Mutating a minibinder against a type I restriction-modification specificity protein

The starting design is a helical minibinder of 75 residues that lays its third helix against the target, a type I restriction-modification DNA specificity domain-containing protein from Eubacteriales.

Target sequence: MKIGNASKINVYSGQIISRVEAKDEVGDNVLEERKVLIPKAISNGRVNHSDLGIVKLKKSVDAERITKKGDVVLKLSTPYDAAYIEEDDEGLVVPSFCCIIRIGKEAKINPEFLVAYLNTSYARELLKAKVAGSTMPMIKISDVKDFEVPDISITKQQTLGEAYSLSCHKQSVLKDLLLNEQKIIENVLMNTVKEALAND

Starting design: MREKMTLEEVKKEFEQLAKFMRELGGDPEDFMAKYEYFLENIKEEDDKVDALIDLLDDIQMEIFDLLAERLEEEE

Here is the predicted structure of the unmutated complex.
């Protein structure tokens, strides 16, 4: 089943940032600031909010290039990371190195399953094969629309998609816990070291 | 996302991206200036590599804008 042939699915190109970014050197007025999905902000099926960029806008960005809950965002070059957009991930500018796969509630493709599938090494190799001979190959929106998704029942897709999303959330929490533990022990050690140095 | 790149790998990739940006009609001069500044002024190798990886992300975003512009012109 091709993504572009699935009923109620739209694929939009990301925003060319240079067309909307306010630049101080030419005196552009800043309309607003928005967070933007820079490459490092998309990993492990999720948006990492601590890695988001900020862009000053001289004009508004069309709604098709702003994240909504249920969207799939796909990087158009290696490593082709896909992310599922949750409620907390709404309102982000999607830049031109990504596309937005906006999936209606009656679609035959579950968005969380699509993210799980796109993030497999199998799917990534298929995407990689669509481009050749470039230092930085970029797949086209037409290539995304033509991409085949396994014909699995929507019920099974929902089960697999939920399991994948839960796994990604658990992995994120585990990483945060590990980093916090490292910070706590370092703080305790440095407080002890600072006391020892001060008593000299 | 990948295993940490070596300094030589990061340098090679940046130089290739800067060349590619120029071929697309972009101007990589500001990126090249930052690249040379980081190479000369960051002494700790791990910090230098981290700064260069961030610079790779920045130049990649600019290259994608240039590619997207060209794809729209072809349609």
């Amino acid at each position: 089943m091709k993504i572009g042939n699935a009923s109620k699915i739209n694929v939009y190109s990301g925003q060319i940032i240079s067309r909307v970014e306010a630049k101080d050197e030419v005196g552009d007025n800043v309309l607003e600031e928005r967070k933007v999905l820079i490459p490092k902000a998309i990993s492990n099926g999720r948006v990492n909010h601590s890695d988001l960029g900020i862009v000053k806008l001289k004009k508004s960005v069309d709604a098709e290039r702003i994240t909504k809950k249920g969207d799939v965002v796909l990087k158009l070059s290696t490593p082709y990371d896909a992310a599922y957009i949750e409620e907390d991930d709404e309102g982000l500018v999607v830049p031109s190195f990504c596309c937005i796969i906006r999936i209606g509630k009656e679609a035959k493709i579950n968005p969380e399953f699509l993210v799980a599938y796109l993030n497999t090494s199998y799917a990534r190799e298929l995407l990689k094969a669509k481009v050749a001979g470039s230092t930085m190959p970029m797949i086209k929106i037409s290539d995304v629309k033509d991409f085949e998704v396994p014909d699995i029942s929507i019920t099974k897709q929902q089960t697999l998609g939920e399991a994948y999303s839960l796994s990604c959330h658990k992995q994120s929490v585990l990483k945060d816990l590990l980093l916090n533990e490292q910070k706590i022990i370092e703080n305790v050690l440095m407080n002890t070291v600072k006391e020892a140095l001060a008593n000299d | 996302m990948r295993e940490k790149m070596t300094l030589e790998e990061v340098k090679k990739e940046f130089e290739q991206l800067a060349k590619f940006m120029r071929e697309l009609g972009g101007d990589p001069e500001d990126f090249m200036a930052k690249y040379e500044y980081f190479l000369e002024n960051i002494k700790e190798e791990d910090d230098k590599v981290d700064a260069l990886i961030d610079l790779l992300d920045d130049i990649q975003m600019e290259i994608f804008d240039l590619l997207a512009e060209r794809l729209e012109e072809e349609e």

At one end of the binder's contact strip, Asp54 forms a salt bridge with target Lys40. In the middle, Met61 and Phe64 meet target Phe97, and Asp65 hydrogen-bonds to target Ser96 and the backbone of target Ile17 and Ser18. At the other end, Glu69 and Glu72 pair with target Arg19.

All structures and binding changes here come from a computed prediction of each variant's interface, and none is measured. Each design is made from the best one so far, called the parent. Residues belong to the binder unless assigned to the target.

With M1S/E23K, the design is expected to bind about as well as the parent, which stays. Neither position holds a steady contact with the target before or after mutation.

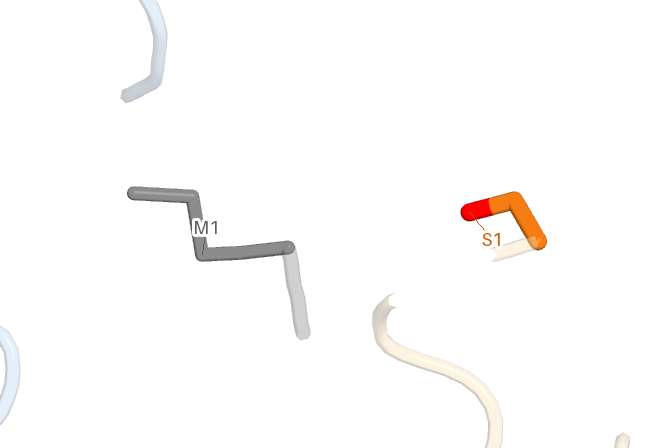
M1S is shown with the old binder laid onto the new pose, old side chain gray and new orange, with no target residue (blue in other close-ups) near enough to draw. The close-ups each come from a single predicted structure, whose polar contacts are dashed; the description keeps to bonds found in a majority of the models.

E13R/F20A also leaves predicted binding essentially unchanged and is not kept. Both positions are in helix 1 and neither engages the target in this pose, which probably explains why a charge reversal and the loss of a ring are tolerated.

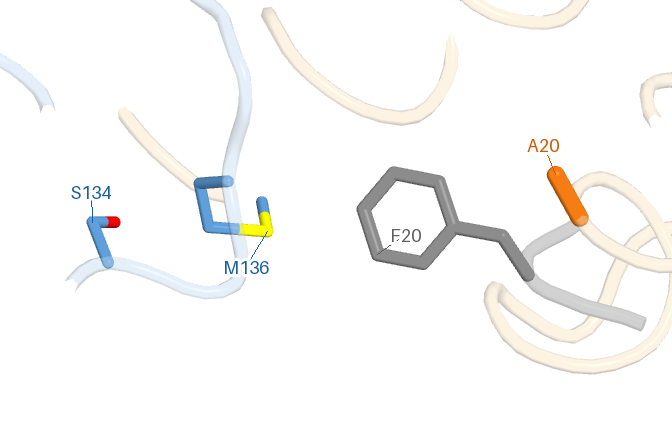
F20A is shown with target Ser134 and Met136.

F64H/L67R is expected to be a stronger binder and becomes the parent. His64 keeps the old ring's contacts with target Phe97 and Met138, reaches target Leu76 and adds a hydrogen bond to target Ser77. Leu67 only grazes target Met138, whereas Arg67 lies against target Met136 and Met138 and hydrogen-bonds to the backbone of target Met138 and Ile139. The pose shifts, and Ile63 also meets target Met138. Both new side chains combine packing with hydrogen bonding, which seems to suit these loops, though their contributions cannot be separated.

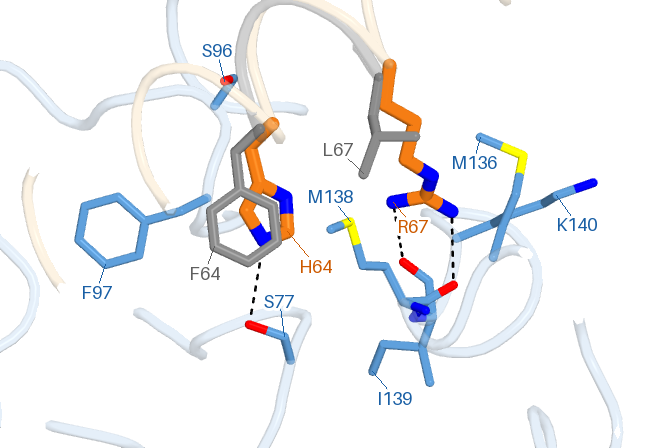
F64H/L67R is shown among target Ser77, Ser96, Phe97, Met136, Met138 and Ile139.

E69G/E72N is expected to make a much weaker binder. It removes both acids that pair with target Arg19, and the binder can no longer be placed reliably. Lost charge pairing is a likely cause, and glycine may also loosen the helix.

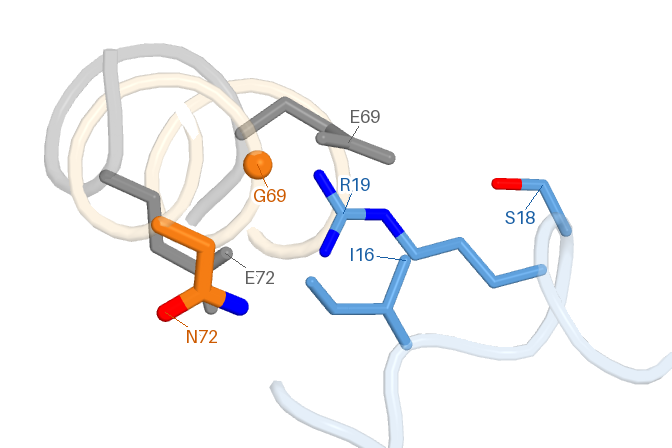
E69G/E72N is shown beside target Ile16, Ser18 and Arg19.

A much weaker binder is also expected from F20I/E69W. In the current parent, Phe20 rests on target Thr135, Met136 and Pro137, so both mutations alter interface residues. No dependable pose emerges, perhaps because isoleucine cannot match the ring's coverage or because tryptophan cannot form the salt bridge to target Arg19.

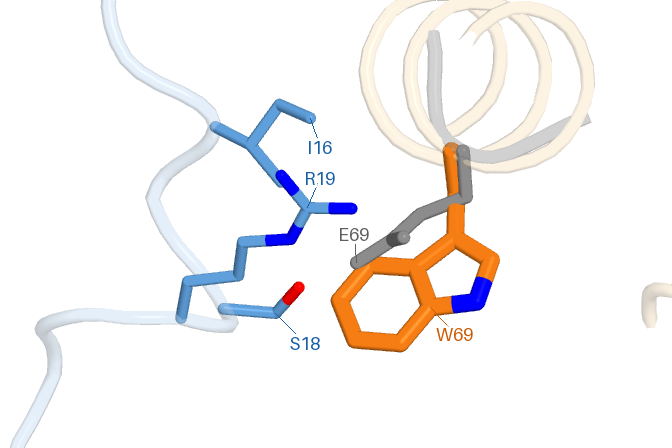
E69W is shown beside target Ile16, Ser18 and Arg19.

For F20L/D57E, predicted binding is far weaker than the parent's. Asp57, in helix 3, touches target Pro39 and hydrogen-bonds to the backbone of target Lys40. Glutamate may be too long for that fit, or leucine may replace the Phe20 ring poorly, but the new pose is too uncertain to tell.

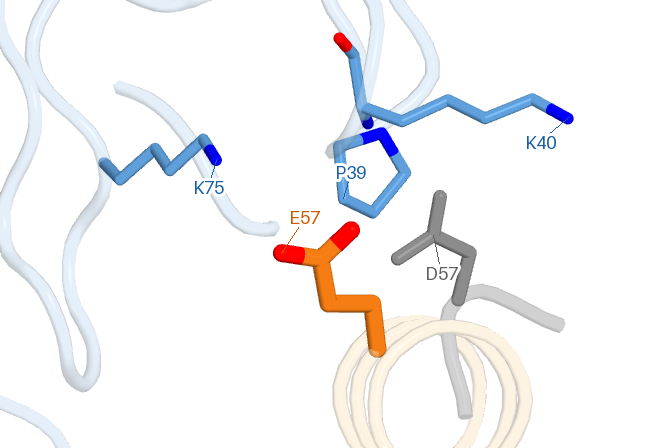
D57E is shown with target Pro39, Lys40 and Lys75.

The Q60N/E69T design is expected to be a weaker binder. Position 60 in helix 3 stays marginal, brushing target Ser77 and Phe97 instead of target Pro39. Thr69 hardly reaches target Ile16 and Arg19, giving up the glutamate's packing and salt bridge. That loss is the likelier cause, and a new contact between Arg2 and target Pro79 does not rescue the design.

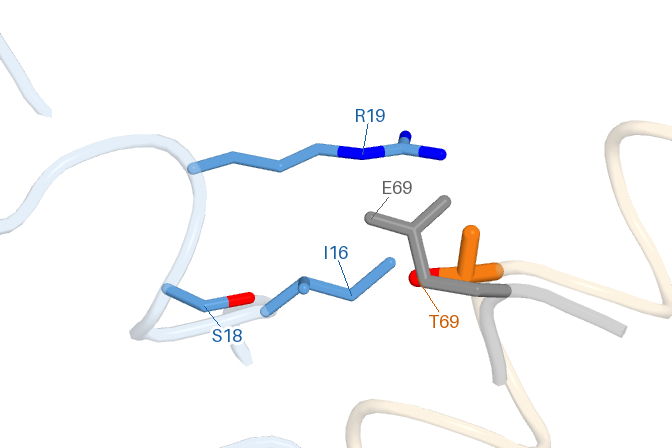
E69T is shown near target Ile16, Ser18 and Arg19.

D57N/D65E likewise yields what is expected to be a weaker binder. Asn57 stays on target Pro39 but loses the bond to the backbone of target Lys40. Glu65 keeps most of the aspartate's contacts, and some new ones appear elsewhere. However, Met61 leaves target Ile38, and His64 and Arg67 each lose a hydrogen bond involving backbone. The longer acid may nudge the helix out of place, although its effect is not isolated.

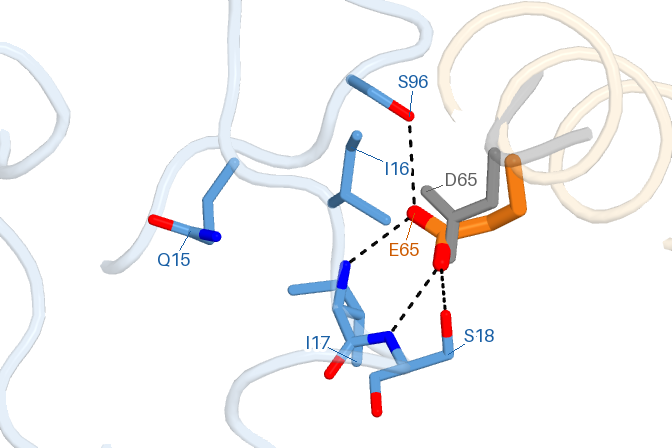
D65E is shown with target Gln15, Ile16, Ile17, Ser18 and Ser96.

With D54H/D57N, the expectation is a much weaker binder, and its placement is unresolved. Both aspartates that contact target Lys40 are gone, which suggests that negative charge near this lysine helps anchor helix 3.

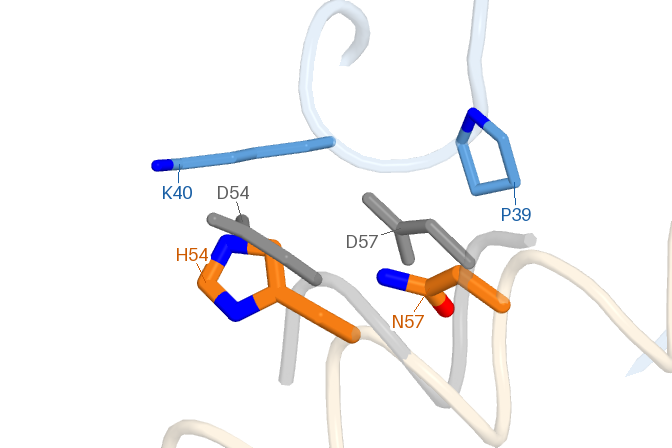
D54H/D57N is shown next to target Pro39 and Lys40.

F20R/A68F is expected to bind far more weakly and gives no trustworthy pose. In the parent, the small Ala68 of helix 3 sits against target Ile16, where a phenyl ring may not fit. Arginine at 20 also brings a charge to a largely nonpolar contact, so either mutation could be responsible.

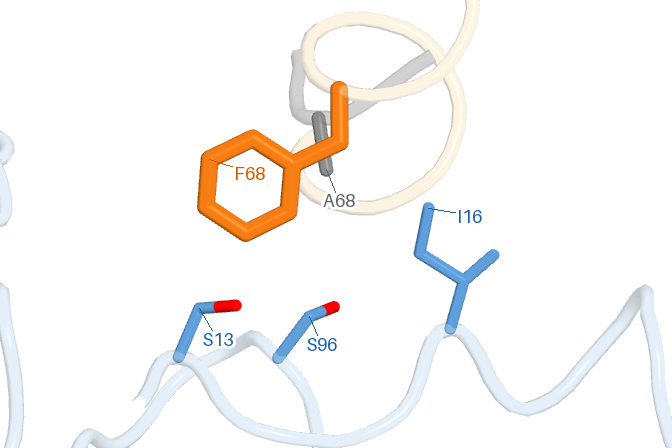
A68F is shown with target Ser13, Ile16 and Ser96.

Q16L/Q60M is expected to give a stronger binder, and it joins F64H/L67R in the parent. Gln60 only skims target Pro39, while Met60 settles against target Met136. Leu16 in helix 1 lightly touches target Thr135, where glutamine has no steady contact. Leu17 now also meets target Met136, and Leu71 meets target Lys140. Together the mutations plausibly give the target's methionine loop a more hydrophobic surface to rest on.

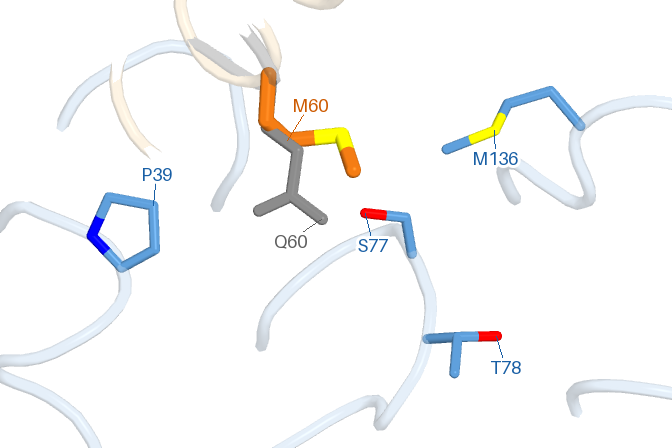
Q60M is shown among target Pro39, Ser77, Thr78 and Met136.

From M1S/L17W, a much stronger binder is expected, and both mutations are carried forward. Leu17 contacts only target Met136, but Trp17 spans target Ser77, Pro137 and Met138, while Leu24 picks up target Met136. Ser1 makes a backbone hydrogen bond to target Asp81, and Arg2 trades its salt bridge with that residue for a bond to the backbone of target Thr78. Asp57 loses its bond to target Lys40. The broad indole bridging two target loops is an appealing explanation, since M1S was part of an earlier neutral design, but Ser1 now makes a contact and may contribute.

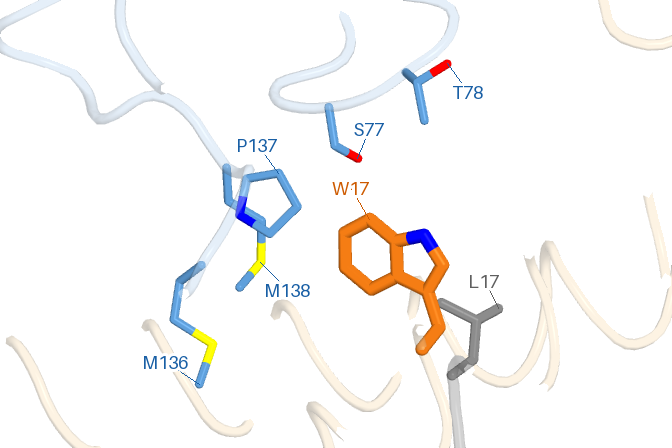
L17W is shown with target Ser77, Thr78, Met136, Pro137 and Met138.

R2Y/H64Y is expected to be a much weaker binder than this new parent. Tyr2, in the N-terminal loop, loses the arginine's hold on target Thr78 and Pro79. Tyr64 still hydrogen-bonds to target Ser77 but no longer touches target Leu76, and Trp17 comes off target Pro137. The loss may reflect the released terminus, crowding by the larger ring at 64, or both.

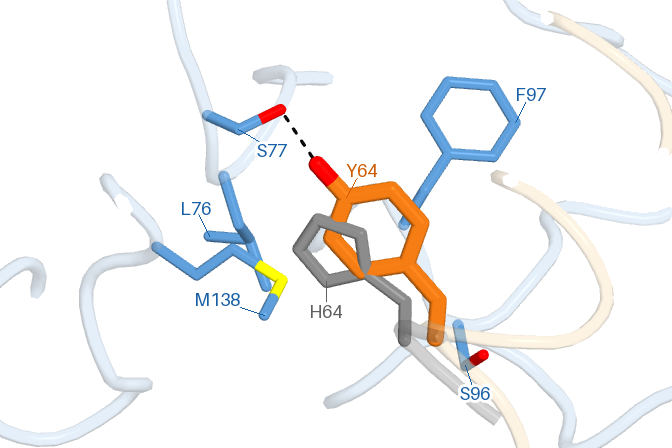
H64Y is shown among target Leu76, Ser77, Ser96, Phe97 and Met138.

Predicted binding also falls sharply with R2W/I63D. Trp2 keeps the contact with target Pro79 but lacks the backbone bond, and Asp63 gives up the isoleucine's packing against target Met138. Trp17, Leu24 and Arg67 each lose a contact with the same methionine loop, suggesting that a carboxylate is a poor neighbor for it.

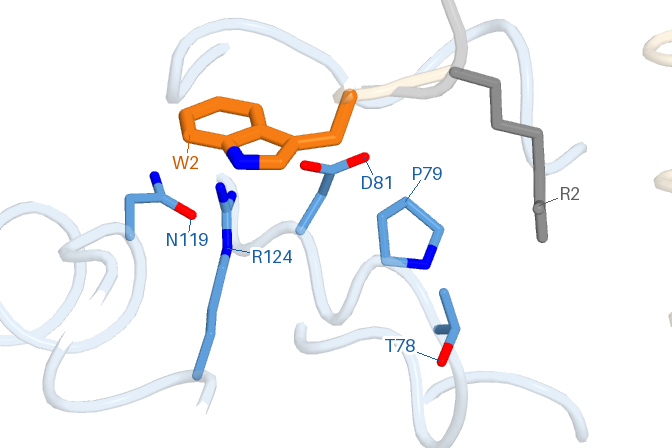
R2W is shown with target Thr78, Pro79, Asp81, Asn119 and Arg124.

H64N/R67I is expected to produce a much weaker binder, with no well-defined position on the target. Asparagine is polar but has no ring to lay against target Phe97 and Met138, and an isoleucine side chain cannot make the arginine's hydrogen bonds to the target backbone. Either loss could matter.

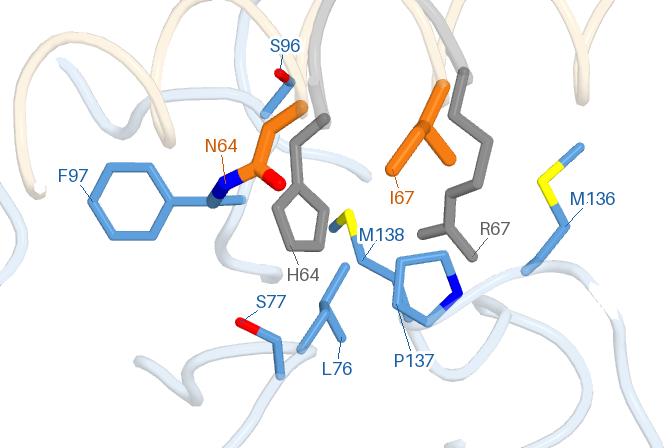
H64N/R67I is shown with target Leu76, Ser77, Ser96, Phe97, Met136 and Met138.

With F20M/H64E, a much weaker binder is again expected, and the complex cannot be modelled with confidence. Glutamate would put a charge among target Leu76, Phe97 and Met138, and flexible methionine may cover target Pro137 less well than Phe20 does.

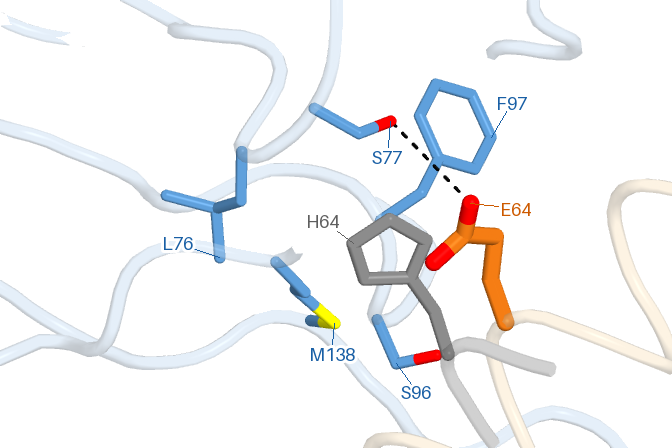
H64E is shown among target Leu76, Ser77, Ser96, Phe97 and Met138.

The best design overall carries M1S/Q16L/L17W/Q60M/F64H/L67R and is expected to be a much stronger binder than the starting design, with a confidently predicted interface.

Final design: SREKMTLEEVKKEFELWAKFMRELGGDPEDFMAKYEYFLENIKEEDDKVDALIDLLDDIMMEIHDLRAERLEEEE

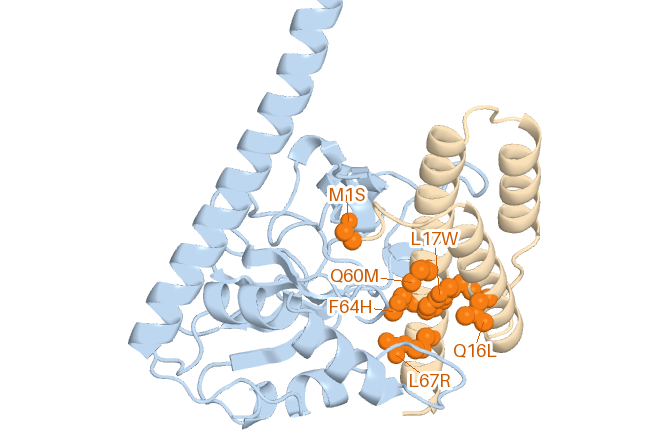
The whole final complex is shown with the target pale blue, the binder pale orange and the side chains that differ from the start as orange spheres.

Against this target, the predictions favor a helix 3 with acids at both ends of its contact strip: Asp54 and Asp57 near target Lys40, and Glu69 and Glu72 at target Arg19. Between them, the preferred design has hydrophobic Met61 and Ile63, a compact hydrogen-bonding ring in His64, a short acid in Asp65, a long hydrogen-bond donor in Arg67 and a small Ala68. The predictions also favor aromatic and nonpolar cover for the target loop from Thr135 to Met138, supplied by Trp17, Phe20 and Leu24, and an N-terminus where Ser1 and Arg2 bond to target Asp81 and Thr78.

They disfavor designs that remove or lengthen the interface acids, put negative charge at 63 or 64, add bulk at 68, or replace Arg2 or Phe20 once these engage the target. Because every design changes two residues, each single-position preference remains an inference.